A nanobody against a 4-fold beta flower domain-containing protein

Target, from the Patescibacteria group: MEEIDVIYNRYGTPMLRLLEDGRLVSFTGKSIGFIKESNLFNYSGEYCGWFENGIMRDQNGHCVGFGENASDFPAPFFPFKQFKPFPGFVEFEPFRPFTGFIPFKPLKTFSWSEKDPISLFFK

Starting nanobody (VHH): QVQLQESGGGLVQPGGSLRLSCAASGSISSLLSMGWYRQPPGKQREWVATIFDDGTTVYADSVKGRFAISRDNAKNTVYLQMNDLKPEDTAVYYCNAISKRGSSWGQGTQVTVSS

In silico complex, binder last:
């Protein structure tokens, strides 16, 4: 399973790996959430936000994290990316639930969310 | 289905400690994770900490370094050790379990931090 992006928090810490199957996994290999089209869901099937042009956003349009080649706008200032740890063994994926309601997307902001790329999925 | 029972809540002074327990019963072999949420007075429920089936733990920033989640597999019980408690930690604390079929919730236990 190939890594296609890495999501960094507001401090430049690598938090999640985006895999080619749409899974968002921690660097220890735990399945935290998944992307369906541009929309982000947890394993309870709840909508958590979206990922567009390399930026992960919460339901208020605030930036939660940024990818390797983030280009979305508006956006806050991005820090230097810290070193990625060596990734752990990726677990077999839990069953993906039916996904819930997707609300209208809010306006994007220049602000950082209070959520980080992992905590976004724990509603 | 998974049934959850919390205990260990109470009144404590700022700087004090409490340990919450959550005993799980029922279809527990399919659990993916267990965790704690809290609902402060007049606020929305917020995530506190999660322990996964392999023992990996994750914490909300507001509790890192003060709270520790752990599990006793023999007792099917998850604990939340809460140290250096502050008035803002006052809330009803809910145990949560995620399985392949969805989530289960306990009834909650009140924690009050007051001088």
């Amino acid at each position: 399973m190939e890594e296609i992006d890495v999501i960094y928090n507001r401090y430049g810490t690598p938090m999640l790996r985006l895999l080619e199957d749409g899974r968002l996994v921690s660097f220890t290999g735990k399945s935290i959430g998944f992307i369906k089209e541009s929309n982000l869901f947890n394993y309870s099937g709840e909508y958590c936000g979206w990922f567009e042009n390399g930026i992960m956003r919460d339901q208020n349009g605030h930036c939660v994290g940024f990818g390797e080649n983030a280009s979305d706008f508006p956006a806050p200032f991005f820090p230097f990316k810290q070193f990625k740890p060596f990734p752990g063994f990726v677990e077999f994926e839990p069953f993906r639930p039916f996904t819930g309601f997707i609300p209208f997307k809010p306006l994007k902001t220049f602000s950082w969310s209070e959520k980080d790329p992992i905590s976004l999925f724990f509603k | 289905q998974v049934q959850l029972q919390e205990s260990g809540g109470g009144l404590v002074q700022p700087g004090g400690s409490l340990r919450l327990s959550c005993a799980a019963s029922g279809s527990i072999s399919s659990l993916l994770s267990m965790g704690w949420y809290r609902q402060p007075p007049g606020k929305q429920r917020e995530w506190v900490a999660t322990i996964f089936d392999d023992g990996t733990t994750v914490y909300a920033d507001s509790v890192k370094g003060r709270f520790a989640i752990s599990r006793d597999n023999a007792k099917n019980t998850v604990y939340l050790q809460m140290n250096d408690l502050k008035p803002e930690d006052t809330a009803v604390y809910y145990c949560n379990a995620i399985s392949k079929r969805g989530s289960s919730w306990g009834q909650g236990t009140q924690v009050t931090v007051s001088s």

The site is mostly loops. At the start, binder W47, T50, F52 and V58 gather around target F122, binder F52, D53 and D54 meet target K30, and binder L32 rests on target P94. Numbering is sequential along each chain and follows no antibody scheme. All structures and binding outcomes here are computed, not measured.

1. F52E/D53Y/D54A greatly reduces predicted binding relative to the start. In the starting CDR2, F52 lies against target K30, I32 and F122, D53 forms a salt bridge with K30, and D54 touches that lysine too. With the phenylalanine and both aspartates replaced, the variant has no reliable placement, and no single swap can be blamed.

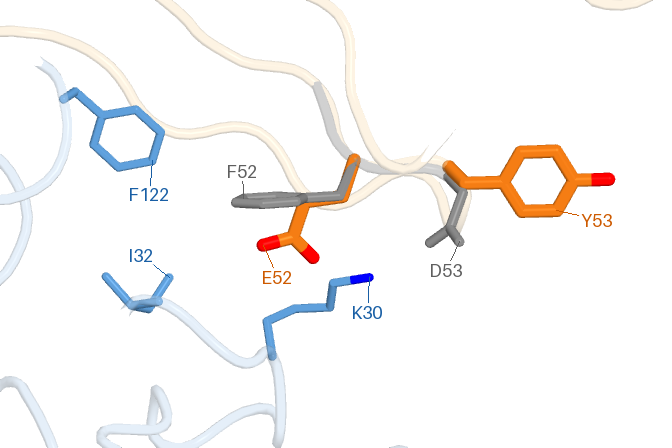
F52E/D53Y overlaid on the earlier pose near target K30, I32 and F122, with old side chains gray, new ones orange and target residues blue. In every panel, a dashed line is a polar contact in that particular model; some don't hold up in repeat predictions, and the text doesn't count them.

2. L32F/S33Y/K100R improves predicted binding and becomes the current lead. In CDR1, F32 covers target E93 as well as P94, and Y33 reaches target F122 where serine had no stable partner. R100 in CDR3 just brushes target F95. The pose shifts, bringing binder I98 onto target Y43 and P94 and binder R45 into a salt bridge with target E46, while binder V58 leaves F122. The larger rings plausibly fill the interface better, though this variant cannot separate the swaps.

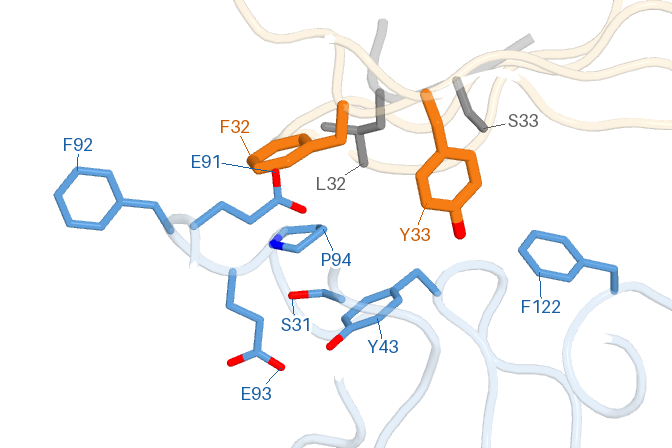
L32F/S33Y with target S31, Y43, E91 to P94 and F122.

3. With F52I/I98V/S99D, predicted binding is reduced. F52 had rested on target K30 and I32, and I98 on target Y43 and P94. The nanobody now sits differently, with I52 grazing target T13 and P14, V98 target S119, and D99 target F122. The smaller hydrophobic side chains may be unable to hold the earlier pose.

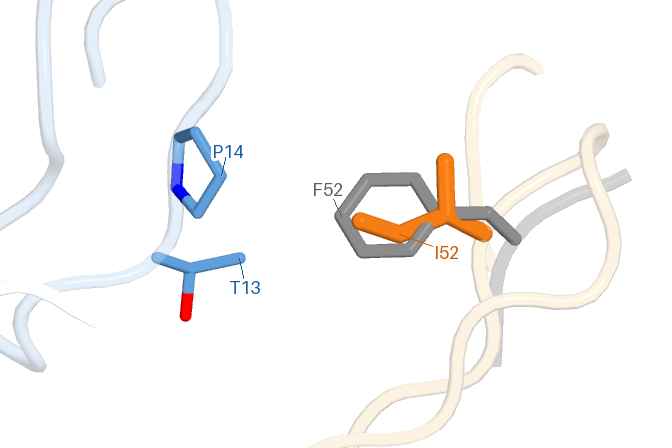
F52I near target T13 and P14, with the old binder overlaid on the new pose.

4. D54V/T56E/S103R sharply reduces predicted binding. E56 gains a hydrogen bond to target T28, and R103 adds a salt bridge to target E46. However, V54 gives up the aspartate's salt bridge with target K30, and binder F32 and Y33 lose target E93 and F122, respectively. The new polar contacts apparently do not make up for these losses.

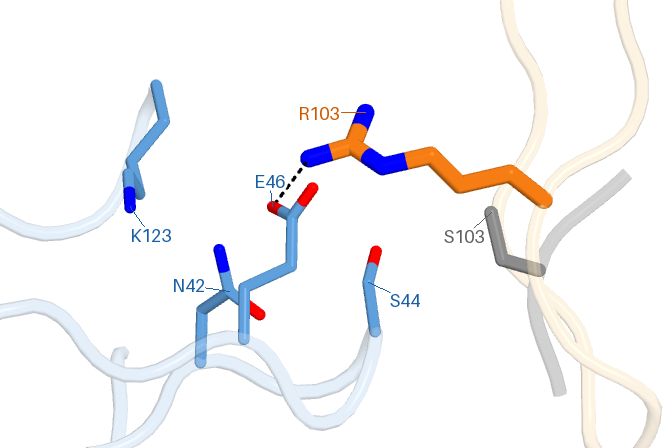
S103R with target N42, S44, E46 and K123.

5. D54K alone greatly reduces predicted binding, leaving no dependable pose. An acid paired with target K30 has become another lysine. The likely cost is the lost attraction, compounded by repulsion between positive charges.

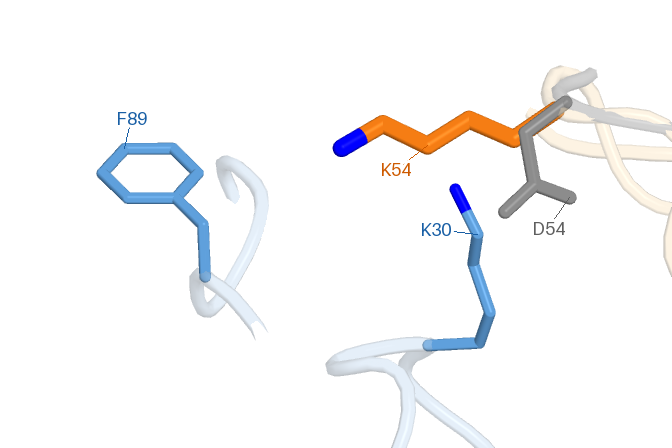
D54K overlaid on the earlier pose, with target K30 and F89.

6. T56L improves predicted binding and is carried forward. Neither threonine nor leucine makes a lasting target contact from this CDR2 position, so direct contacts do not explain the gain. The effect may be indirect: nearby, binder F52 regains target F122, D54 hydrogen-bonds to target T28, and V58 meets target I118. Meanwhile binder Y37 leaves target K123, and binder R45 and S103 lose their polar bonds to target E46 and S44.

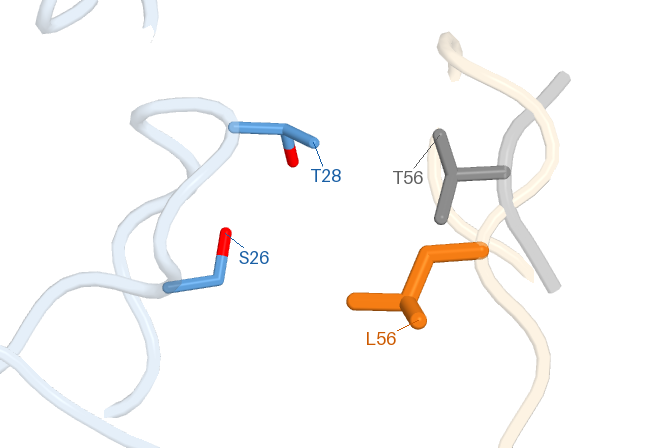
T56L with target S26 and T28.

7. For F32Y/D53E/V58S, predicted binding is much reduced, and the nanobody docks another way. Binder residue 32 moves from target E91, E93 and P94 to K30, I32, I118 and F122. E53 bonds to target T28 instead of K30, and S58 trades valine's packing on target I118 and S119 for hydrogen bonds to T13 and Q82. Which swap drives the rearrangement is unclear.

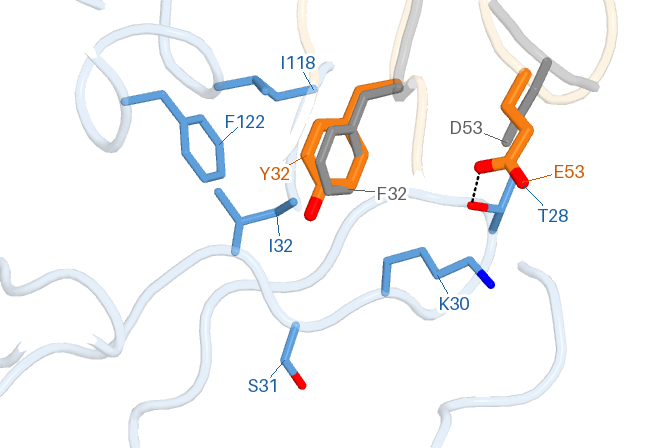
F32Y/D53E near target T28, K30, I32, I118 and F122, with the old binder overlaid on the new pose.

8. F32G/D53K/I98L reduces predicted binding steeply, and no convincing pose emerges. Glycine removes the ring lying on target E91, E93 and P94, lysine reverses the charge facing target K30, and leucine reshapes the side chain on target Y43. The first two are the harsher changes chemically, but none is isolated here.

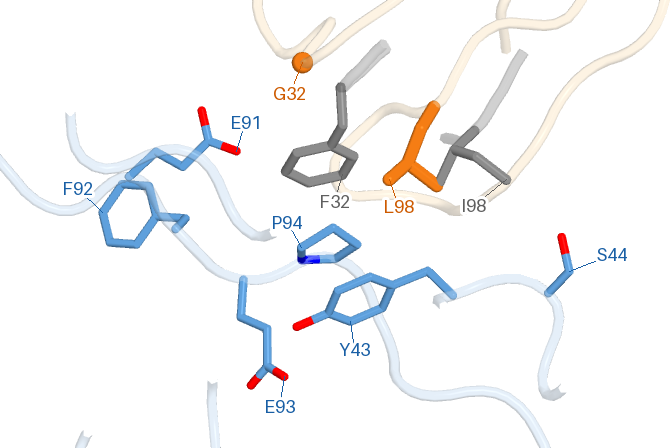
F32G/I98L with target Y43, S44 and E91 to P94.

9. F32D/Y33L/V58D leaves predicted binding greatly reduced and the placement uncertain. In the current lead these positions pack against the target's E91 to P94 loop, F122, and I118 and S119, respectively. Aspartate is costly to bury, and at binder position 32 it would also face target glutamates, which probably adds to the penalty.

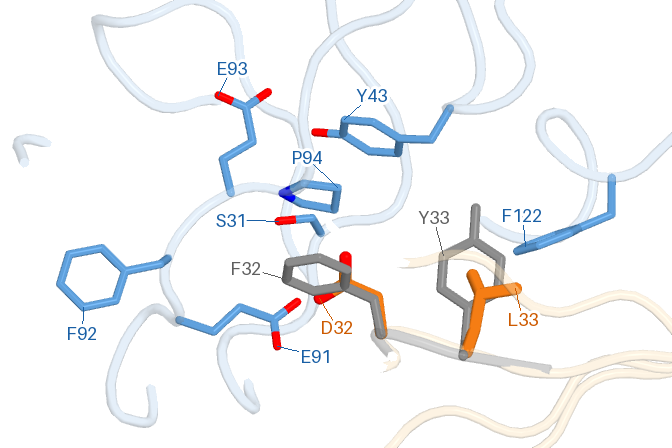
F32D/Y33L overlaid on the earlier pose, with target S31, Y43, E91 to P94 and F122.

10. Y33D/T50S/V58Q brings a large reduction in predicted binding. Binder Y33 and T50 both lean on target F122, while V58 covers neighbouring target I118 and S119. Making all three more polar presumably strips this patch of its nonpolar cover, although there is no trustworthy pose to inspect.

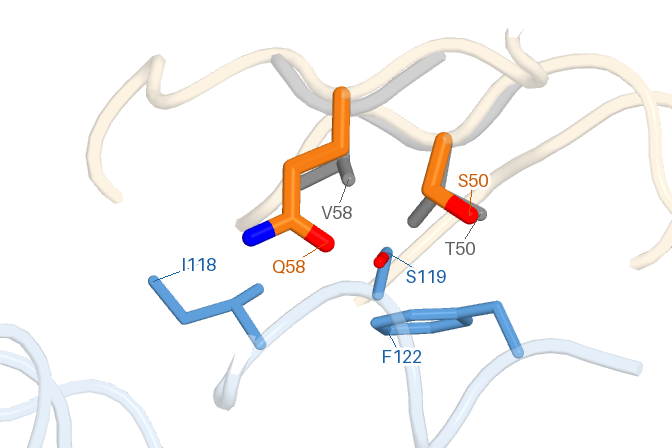
T50S/V58Q overlaid on the earlier pose, with target I118, S119 and F122.

11. With F32E alone, predicted binding is strongly reduced. Glutamate still touches target P94 but loses the ring's contacts with target E91 and E93. A broad, uncharged face seems to suit this loop, whereas a carboxylate offers less packing surface and may be repelled.

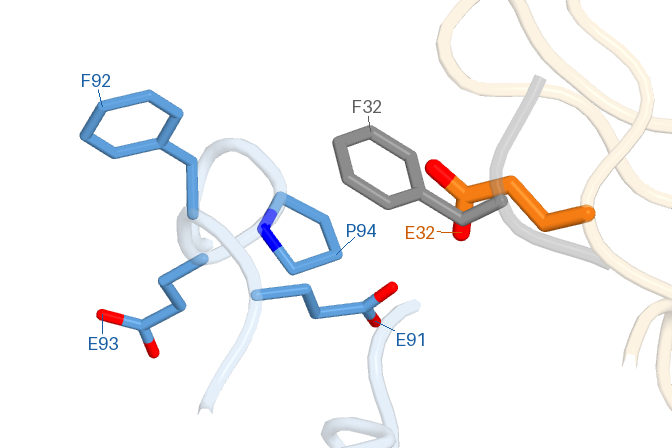
F32E with target E91, F92, E93 and P94.

12. D54Y/V58L/R100L greatly reduces predicted binding and yields no settled pose. D54 had hydrogen-bonded to target T28 and lain against K30, V58 had covered target I118 and S119, and R100 had only skimmed target E93 and F95. Losing the aspartate is a reasonable suspect given variant 5, but the other swaps may contribute.

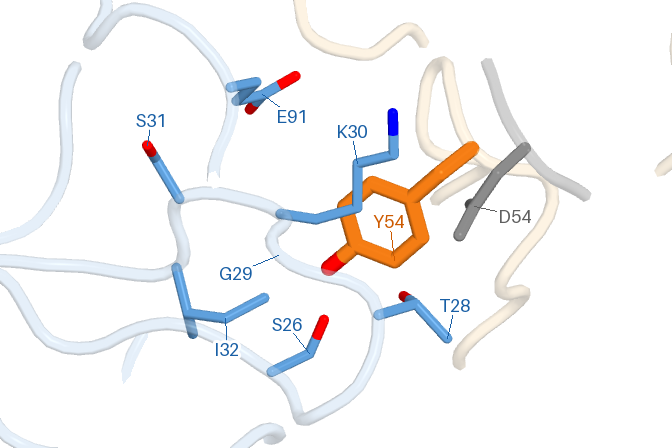
D54Y overlaid on the earlier pose, with target residues including T28, K30, I32 and E91.

13. I98L by itself improves predicted binding and joins the current lead. Isoleucine touched only target Y43, while leucine spans Y43 and P94, and binder R100 gains a main-chain hydrogen bond with the backbone of target F95. Moving the branch one carbon outward seems to help CDR3 seat against the loop. The loss in variant 8 therefore probably came from the accompanying swaps.

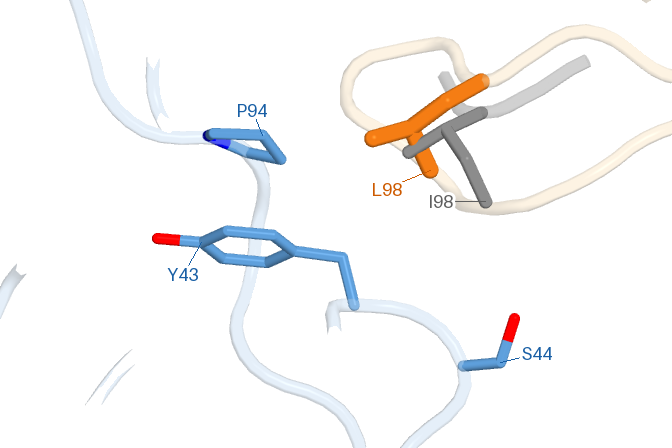
I98L with target Y43, S44 and P94.

14. After D53Y, predicted binding is reduced. Tyrosine finds no consistent partner, whereas aspartate formed a salt bridge with target K30. That pairing appears to be worth more than relief from the like charge of nearby target E91.

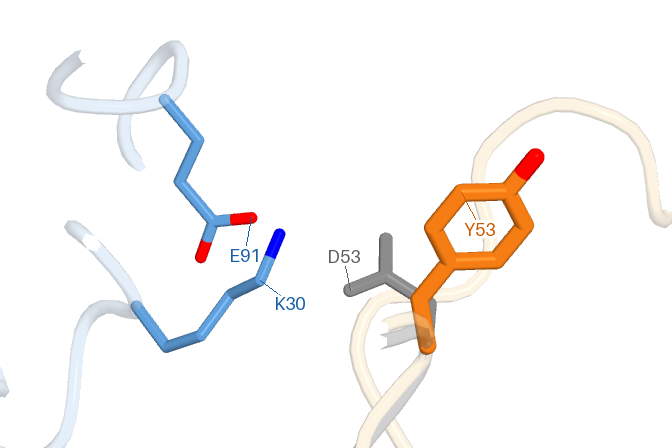
D53Y with target K30 and E91.

15. F52Y/L98I/S103T reduces predicted binding and changes the pose. Binder residue 52 leaves target K30, I32 and F122 for F27 and P85, residue 98 leaves target Y43 and P94 for T13 and M15, and T103 meets target Y11. Since the variant also undoes I98L, the added hydroxyl at 52 cannot be judged alone.

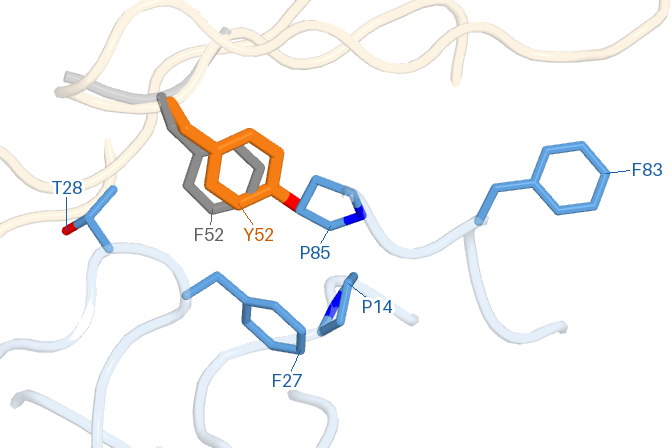
F52Y near target P14, F27, T28, F83 and P85, with the old binder overlaid on the new pose.

16. F32L, a return to the starting residue, sharply reduces predicted binding. Phenylalanine runs along target E91, F92, E93 and P94. Leucine reaches only P94, and binder L98 loses its own contact with that proline. Hydrophobicity alone thus seems insufficient, and the broad aromatic ring probably supplied part of the gain in variant 2.

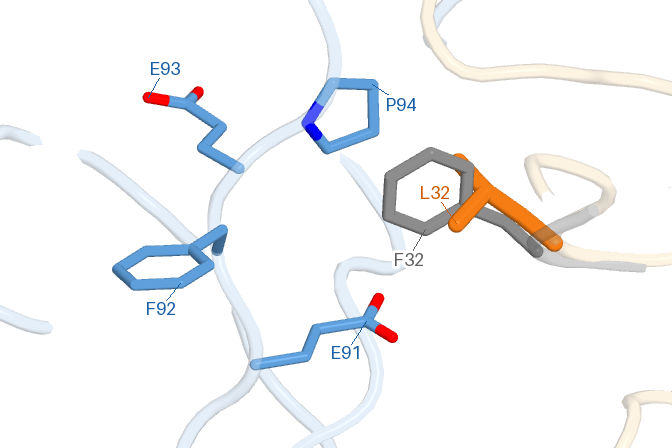
F32L with target E91, F92, E93 and P94.

17. With F32A/D54Q/V58L, predicted binding is greatly reduced and the nanobody cannot be placed reliably. Alanine removes the ring from the target's E91 to P94 loop, glutamine removes the charge beside target T28 and K30, and leucine adds bulk at target I118. The first two echo earlier losses, while the part played by V58L is unknown.

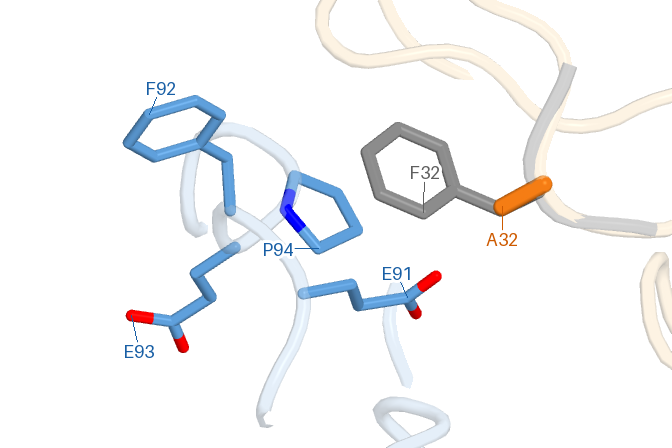
F32A overlaid on the earlier pose, with target E91 to P94.

The best design is variant 13, which carries L32F/S33Y/T56L/I98L/K100R. Its predicted binding is greatly improved over the start, and its interface is modelled with confidence.

Final sequence: QVQLQESGGGLVQPGGSLRLSCAASGSISSLFYMGWYRQPPGKQREWVATIFDDGLTVYADSVKGRFAISRDNAKNTVYLQMNDLKPEDTAVYYCNALSRRGSSWGQGTQVTVSS

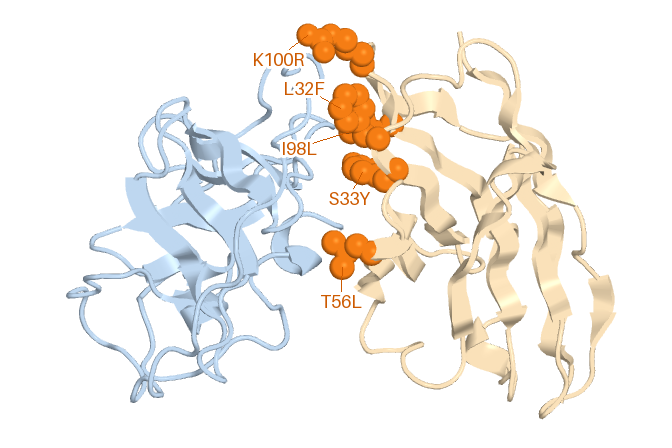
The final complex, with the target pale blue, the binder pale orange and side chains that differ from the start as orange spheres.

For this target, the predictions favor a binder that covers the E91 to P94 loop, complements K30 and encloses F122. On the loop, single swaps support phenylalanine at binder position 32 and leucine at 98, with binder R100 bonding to the backbone of target E93 and F95. At target K30 they favor keeping binder D53 for its salt bridge and D54, which also hydrogen-bonds to target T28. Around target F122 and I118, the best design uses the aromatic and other uncharged side chains of Y33, W47, T50, F52 and V58, although none of these is tested alone. Leucine is favored over threonine at binder position 56, apparently for an indirect effect.

The changes to avoid are a smaller or acidic side chain at binder position 32, loss of the acids facing target K30 and, more tentatively, added polarity over target F122 and I118.